The target is a C15orf41 family protein from Clostridium, and the sequence used may be one domain of it: MEYISAEEFLKQSMNIQQEIWNWWKPSKGDLFENDLIGGFGVITGEKKLKNGLIPLLTEGQLRQFIEDKTGCFINTVPFKINTRVDLVNVNKDADGFFERELYHLHENHDLLQAYWKVAIEIAKGEADENRRS
The starting binder is a nanobody, numbered here sequentially along the chain: QVQLVETGGGLVQAGGSLRLSCATSGFTSRSLSEGWYRQAPGKERELVASIYLDGSIKYADSVKGRFTISRDNAKNTISLEMNSLKPDDTAVYYCNIADWGGGGKRNWGQGTQVTVSS

Backbone model:
Amino acid sequence: MEYISAEEFLKQSMNIQQEIWNWWKPSKGDLFENDLIGGFGVITGEKKLKNGLIPLLTEGQLRQFIEDKTGCFINTVPFKINTRVDLVNVNKDADGFFERELYHLHENHDLLQAYWKVAIEIAKGEADENRRS
Amino acid sequence: QVQLVETGGGLVQAGGSLRLSCATSGFTSRSLSEGWYRQAPGKERELVASIYLDGSIKYADSVKGRFTISRDNAKNTISLEMNSLKPDDTAVYYCNIADWGGGGKRNWGQGTQVTVSS
Repeated sequence: MEYISAEEFLKQSMNIQQEIWNWWKPSKGDLFENDLIGGFGVITGEKKLKNGLIPLLTEGQLRQFIEDKTGCFINTVPFKINTRVDLVNVNKDADGFFERELYHLHENHDLLQAYWKVAIEIAKGEADENRRS
Repeated sequence: QVQLVETGGGLVQAGGSLRLSCATSGFTSRSLSEGWYRQAPGKERELVASIYLDGSIKYADSVKGRFTISRDNAKNTISLEMNSLKPDDTAVYYCNIADWGGGGKRNWGQGTQVTVSS
């Protein structure tokens, strides 16, 4: 199972780390690294405490983060040399019609990394917005 | 509340140029897209140019090669440089931000009139 390493997570600004960490609700099967003592772990079900844990985020978790934060649907479009990640936003205009917005994000061949880059941008926007309040 | 104020519209002869600016305030850091739409009398509002979250840009076919959209993050402005204007470009031009904090709802300015005479 591929995941974002703890090293890659910790490279991000503290605000980005905090946004993703706050969103994370540990559930059975989730991967983590213990920040205090090191070492890889797996959530075994009833753990509610996450202090000192770094989530090792998978493709599925990154997808969920993006969709939770934006309310958009992720659409991936494979091309010969890369994979494009689109955020599909559907909103209802004043006339009762749905308006679909197509948003384009360009990524490499590695879908885990593509979702990671999108997640970082989303977390950055959330963190910046929260600081203004 | 995101606030958008368009400036730079006016009357210009065909072949001329205009630069529209959109001042943004209300502090949105969560934009899916930022761009310009236009609406001519009796017609539906149509996309002119948009910048997306990843920095990619889309232009309507009718304005490709003539219009350039840009964003200045330091000034919180979105600009549309319009060259080789045609009478068919006559419309009210609106800047727009779609932000995900509002459920993807588009935020619109009041619009600025562009009139291109032959």
Both the structures and the changes in binding described here are what a computational model predicts, not what anyone has measured.

The first design carried one replacement in CDR1, Arg30 to Trp. It was a far poorer predicted binder than the parent sequence, meaning the best design so far, here the starting nanobody, which therefore stayed in place. In the parent, Arg30 formed a salt bridge with the target's Glu126 and also lay against Glu129. With Trp30 the model could not settle on a reliable placement of the complex. A likely reason is charge: tryptophan is large and aromatic but neutral, so it cannot replace arginine's attraction to two acidic residues.

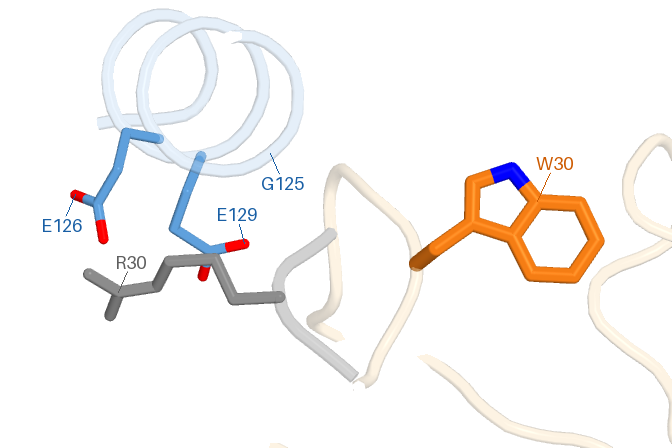
Arg30 to Trp, with the old side chain in gray, the new one in orange and target residues Gly125, Glu126 and Glu129 in blue. Here and below, any dashes link polar atoms that lie close in one sampled model; the description keeps to bonds found in a majority of the models.

The next design combined three replacements: Leu32 to Ile in CDR1, and Tyr52 to Pro and Leu53 to Ile in CDR2. It was predicted to bind far worse, and the parent was kept. Leu32 had rested on the target's Tyr103, Tyr52 on Tyr103 and His104, and Leu53 on Leu105. The variant's pose was too uncertain to show which of these contacts survived. Proline removes an aromatic ring, while the isoleucines keep the size of leucine but change its shape. Because all three came together, the loss cannot be assigned to any one of them.

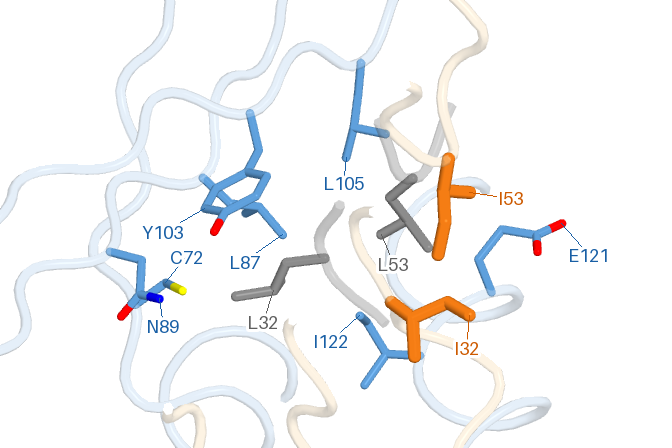
Leu32 to Ile and Leu53 to Ile, shown with target residues including Tyr103, Leu105 and Glu121.

In CDR3, Gly104 to Arg was tried alone. This design was a far poorer predicted binder, so the parent did not change. Gly104 has no side chain, and its contact was a hydrogen bond from its own backbone to the target's Asn89. Once arginine was there, no trustworthy pose emerged. Perhaps a long, charged side chain was simply hard to fit at a spot where the parent had none.

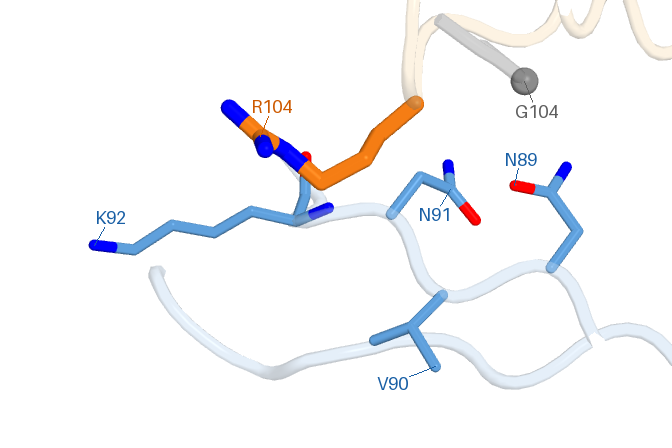
Gly104 to Arg, shown with target residues Asn89, Val90, Asn91 and Lys92.

Phe27 to Gln, in CDR1, came next. This design was predicted to bind about as well as the parent sequence, which was retained. Phe27 had lain against the target's Arg132 and hydrogen-bonded to it through its backbone; Gln27 kept only a marginal contact. Elsewhere, Leu32 and Ser33 lost their contact with Tyr103, and Leu53 lost its contact with Leu105. That so many losses left the prediction level is not explained by the contacts, though it suggests that the aromatic ring at position 27 was not essential.

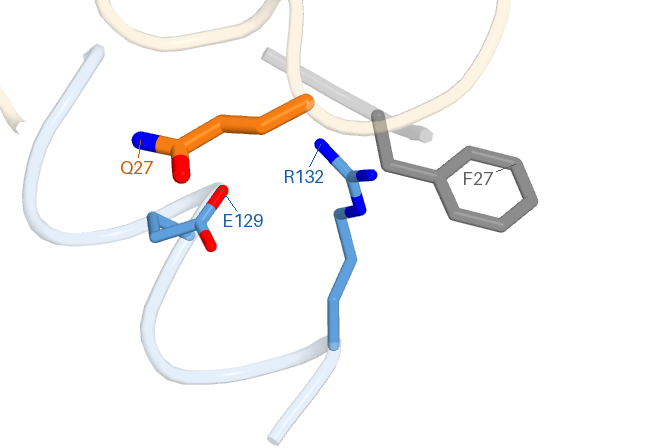
Phe27 to Gln, shown with target residues Glu129 and Arg132.

The following design returned to position 32, with Leu32 to Ala. It was predicted to bind far worse than the parent, which stayed as it was. Leu32 contacts the target's Tyr103 from CDR1. Alanine is also nonpolar but much smaller, and the model found no dependable pose for the variant. The probable cause is lost hydrophobic bulk beside the tyrosine.

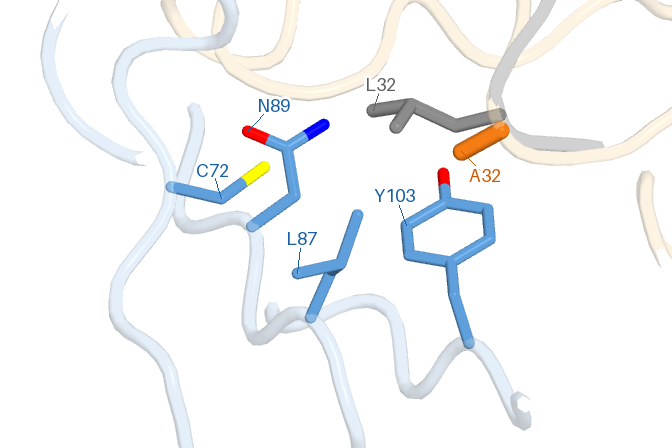
Leu32 to Ala, shown with target residues Cys72, Leu87, Asn89 and Tyr103.

Leu32 to Thr then tested the same position with a different side chain. Again this was a far poorer predicted binder, and the parent sequence was carried on. Threonine is smaller than leucine and brings a polar hydroxyl group. The contact with Tyr103 could not be traced in the variant, whose placement was unreliable. Together with the alanine result, this suggests that the site favors a side chain both larger and greasier than threonine.

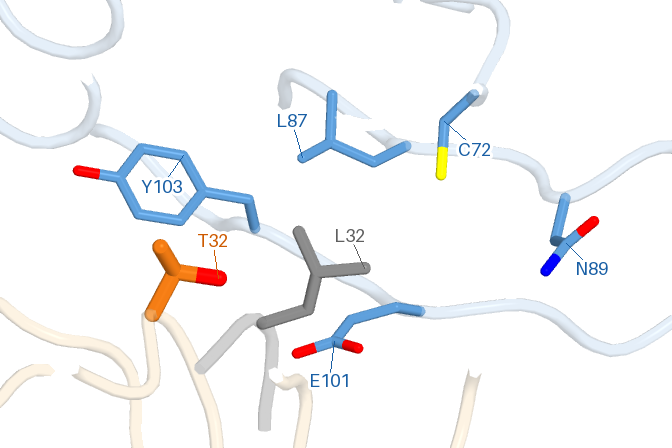
Leu32 to Thr, shown with target residues including Asn89, Glu101 and Tyr103.

Position 104 was revisited with Gly104 to Ser. The design was predicted to bind about as well as the parent, so the parent remained. Ser104 made no lasting contact with the target, and the backbone hydrogen bond to Asn89 was gone. Arg106, also in CDR3, lost its salt bridge with the target's Glu101. The level outcome despite these losses is not explained by the contacts. Still, a small polar side chain was tolerated where arginine was not, which fits a limit on size or charge.

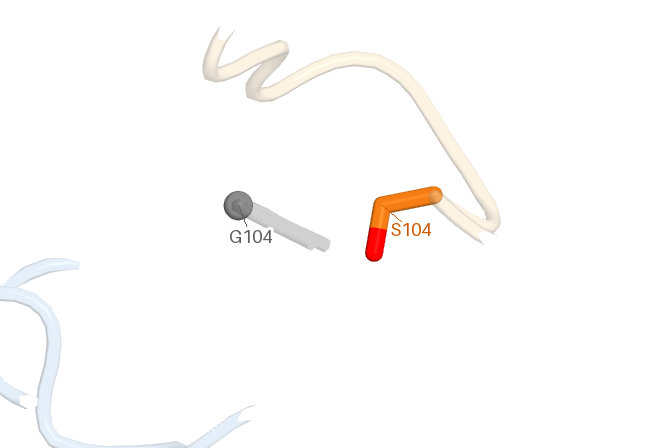
Gly104 to Ser, with the old binder laid onto the new pose; no target residue is close enough to be drawn.

Another design joined Leu53 to Val in CDR2 with Trp100 to Ala and Gly104 to Ser in CDR3. It was a far poorer predicted binder than the parent, which was kept. Trp100 had lain against the target's Thr70, Ile122 and Gly125 and hydrogen-bonded to Glu126, while Leu53 had touched Leu105. No confident arrangement was found for the variant. Since Gly104 to Ser alone had changed little, suspicion falls on the other two replacements, which both shorten hydrophobic side chains, but the design does not separate them.

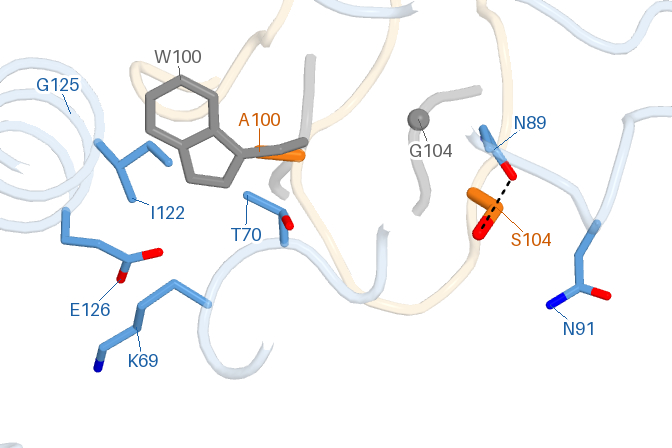
Trp100 to Ala and Gly104 to Ser, shown with target residues including Thr70, Ile122, Gly125 and Glu126.

Thr28 to Arg and Leu32 to Asn in CDR1 were then combined with Gly104 to Arg in CDR3. The design was predicted to bind far worse, leaving the parent unchanged. Thr28 had made only slight contact with the target's Glu129 and Arg132. Leu32 to Asn put a polar amide where leucine had met Tyr103, and Gly104 to Arg had already done badly alone. The model's placement was again unreliable, so the effect of arginine at position 28 remains unknown.

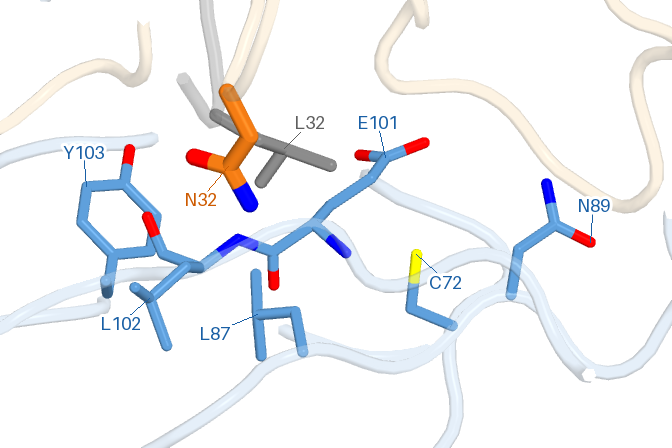
Leu32 to Asn, shown with target residues including Asn89, Glu101 and Tyr103.

In CDR2, Asp54 to Leu was made on its own. This design was a better predicted binder than the parent sequence, and it became the new parent. Asp54 had touched the target's Leu105 and hydrogen-bonded to His106, both to its side chain and to its backbone. Leu54 gave up those hydrogen bonds but lay against Leu105, Lys117 and Glu121. The gain may come from hydrophobic contact with Leu105 and the carbon chains of its neighbors. Nearby contacts also rearranged, including a new salt bridge between the binder's Lys58 and Glu101.

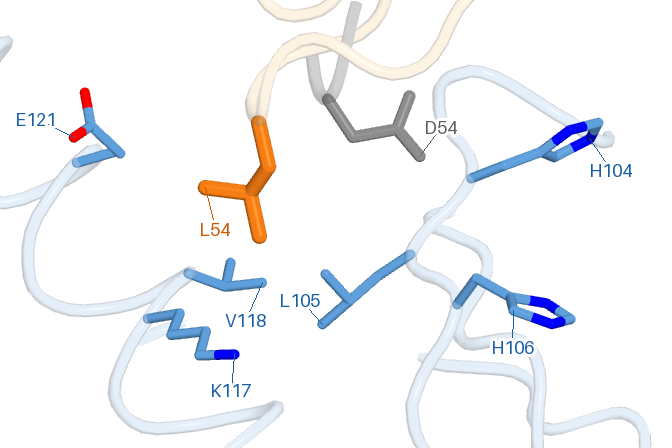
Asp54 to Leu, shown with target residues including Leu105, His106, Lys117 and Glu121.

With Leu54 in place, Asp99 to Arg was introduced in CDR3. The result was predicted to bind better still, and this design became the parent sequence. Asp99 had made no steady contact with the target, whereas Arg99 formed a salt bridge with Glu129. Reversing the charge probably helped because this stretch of the target is acidic. The whole pose shifted too: Leu54 gained contacts with His106 and Val118, while Phe27 and Ser29 lost backbone hydrogen bonds, so the salt bridge may not account for everything.

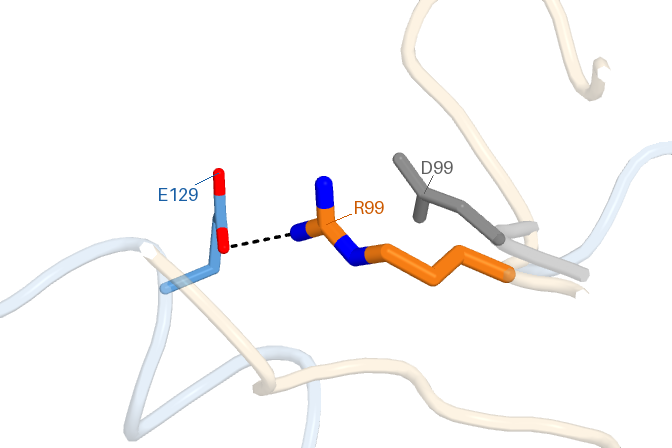
Asp99 to Arg, shown with target residue Glu129.

Leu53 to Ile was now tested alone in CDR2. It was a far poorer predicted binder, and the parent was retained. In the current parent, Leu53 lay against the target's Leu105 and Glu121. Isoleucine is just as hydrophobic in character and has the same number of atoms, but it branches closer to the backbone. The variant could not be placed with confidence. Shape may therefore matter here, although the contacts alone do not explain so large a drop.

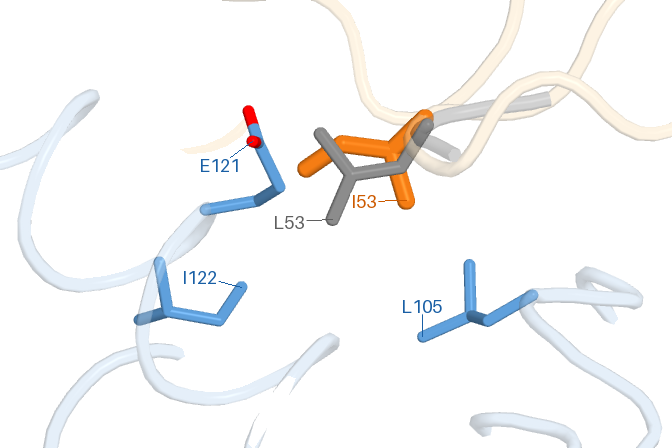
Leu53 to Ile, shown with target residues Leu105, Glu121 and Ile122.

Three neighboring glycines in CDR3 were replaced together: Gly102 to His, Gly103 to Arg and Gly104 to Pro. This design was a better predicted binder and took over as the parent sequence. The glycines had offered little contact. Arg103 now hydrogen-bonded to the target's Asn91 and lay against it, Pro104 rested on Cys72 and Asn89, and His102 only grazed Thr70 and Gly71. Added side-chain contact is a reasonable explanation, but the three replacements were never separated, so none can claim the gain.

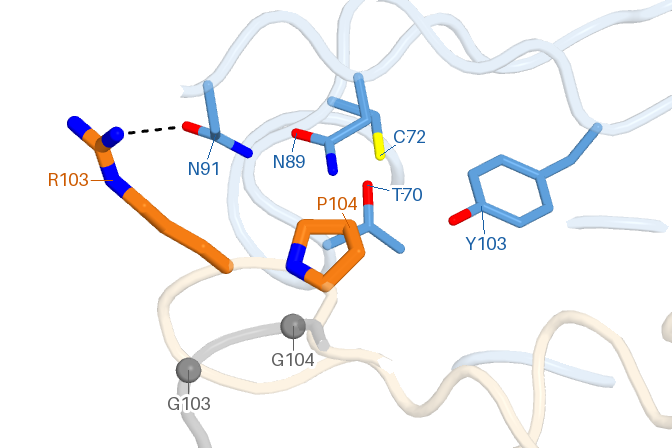
Gly103 to Arg and Gly104 to Pro, shown with target residues including Cys72, Asn89 and Asn91.

In CDR1, Ser29 to Leu followed. It was predicted to bind far worse than the parent, which was kept. Ser29 had touched the target's Asp128 and Glu129 and hydrogen-bonded to Glu129. Leu29 still lay against both, and against Arg132 as well, but it could not form the hydrogen bond. Arg103 also lost its contacts with Asn91. More contact did not mean better predicted binding here, plausibly because a greasy side chain suits such charged surroundings poorly.

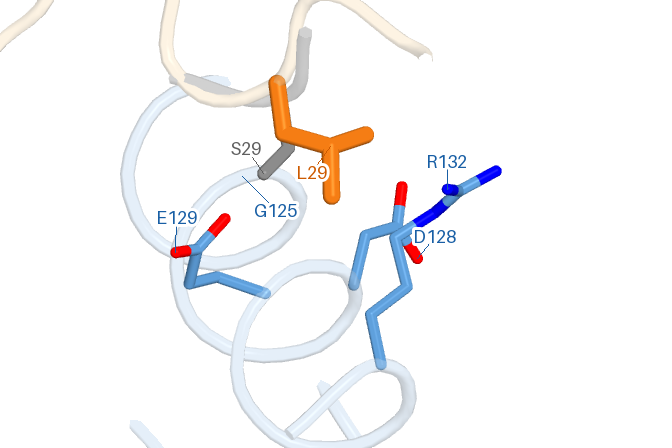
Ser29 to Leu, shown with target residues Gly125, Asp128, Glu129 and Arg132.

A further CDR3 design combined His102 to Tyr, Pro104 to Gln and Arg106 to Tyr. It was a far poorer predicted binder, and the parent was unchanged. Pro104 had lain against the target's Cys72 and Asn89, and Arg106 had formed a salt bridge with Glu101. Tyrosine cannot supply that positive charge, which may have contributed. With an uncertain pose and three simultaneous replacements, however, the cause stays open.

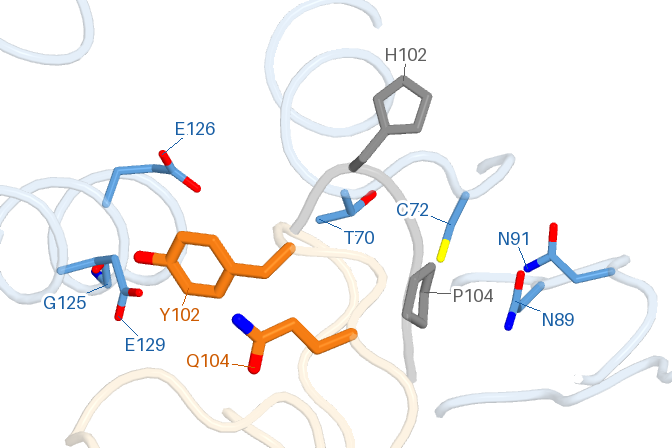
His102 to Tyr and Pro104 to Gln, shown with target residues including Thr70, Cys72, Asn89 and Asn91.

Gly101 to Gln, also in CDR3, was next. This design was predicted to bind worse than the parent, though not drastically so, and the parent stayed. Gly101 had only brushed the target's Lys69 and Thr70, while Gln101 settled against Glu129. Arg30 meanwhile exchanged its salt bridge with Glu126 for one with Glu121, which brought it close to Lys124. Repulsion between those two positive charges may be part of the cost.

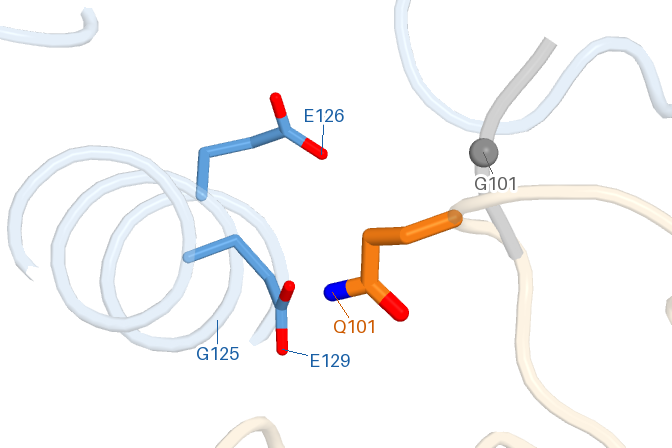
Gly101 to Gln, shown with target residues Gly125, Glu126 and Glu129.

Then came a CDR1 design with Phe27 to Trp, Ser29 to Tyr and Arg30 to Tyr. It was predicted to bind far worse, so the parent sequence held. Trp27 and Tyr29 each made only faint contact with the target's Arg132, and the hydrogen bond from position 29 to Glu129 disappeared. Tyr30 lay against Gly125 and Asp128 but lacked the charge for the salt bridge with Glu126. That missing charge is a likely contributor, though the three effects cannot be separated.

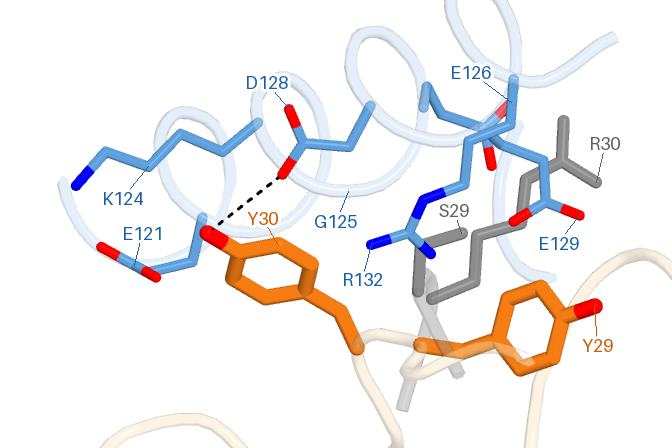
Ser29 to Tyr and Arg30 to Tyr, shown with target residues including Gly125, Glu126, Asp128 and Glu129.

The best design overall was thus the one carrying Asp54 to Leu, Asp99 to Arg, Gly102 to His, Gly103 to Arg and Gly104 to Pro. It was a far better predicted binder than the starting nanobody, although its modelled interface is only moderately certain: QVQLVETGGGLVQAGGSLRLSCATSGFTSRSLSEGWYRQAPGKERELVASIYLLGSIKYADSVKGRFTISRDNAKNTISLEMNSLKPDDTAVYYCNIARWGHRPKRNWGQGTQVTVSS

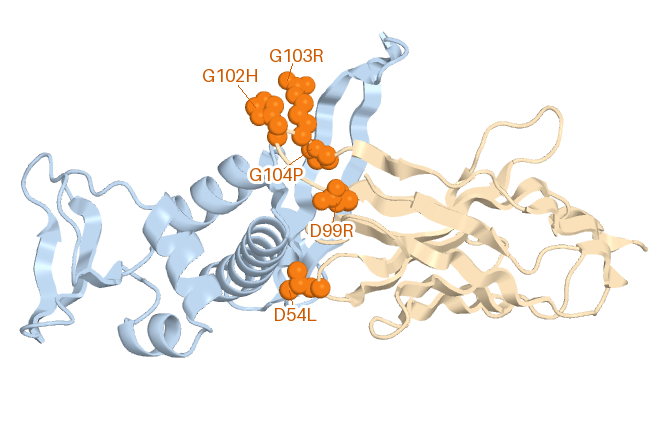
The whole final complex, with the target in pale blue, the binder in pale orange and the side chains that differ from the start as orange spheres.

For this target, the predictions favor positive charge facing the acidic helix residues Glu126 and Glu129. Arginine suits positions 30 and 99, and neutral aromatics did poorly at 30. Serine is preferred at position 29, where leucine failed alone. Arg106 pairs with Glu101, but its importance is unsettled: it was replaced only in a combination, and losing the salt bridge once cost little.

The predictions also favor leucine at three positions. At 32, beside Tyr103, alanine and threonine each failed alone. At 53, near Leu105, even isoleucine failed alone. At 54, leucine did better than aspartate. Trp100 makes broad contact and is worth keeping, though it was tested only alongside other replacements. Position 27 looks more forgiving, since glutamine matched phenylalanine there.

In CDR3, glycine is the safer choice at 101. At 104, serine was tolerated and proline belonged to a successful trio, but arginine is best avoided. The helpful trio at 102 to 104 should be treated as a unit until its members are tested separately. More generally, a new contact is not enough: its chemistry has to suit the target residues around it, and it should not disturb contacts already in place.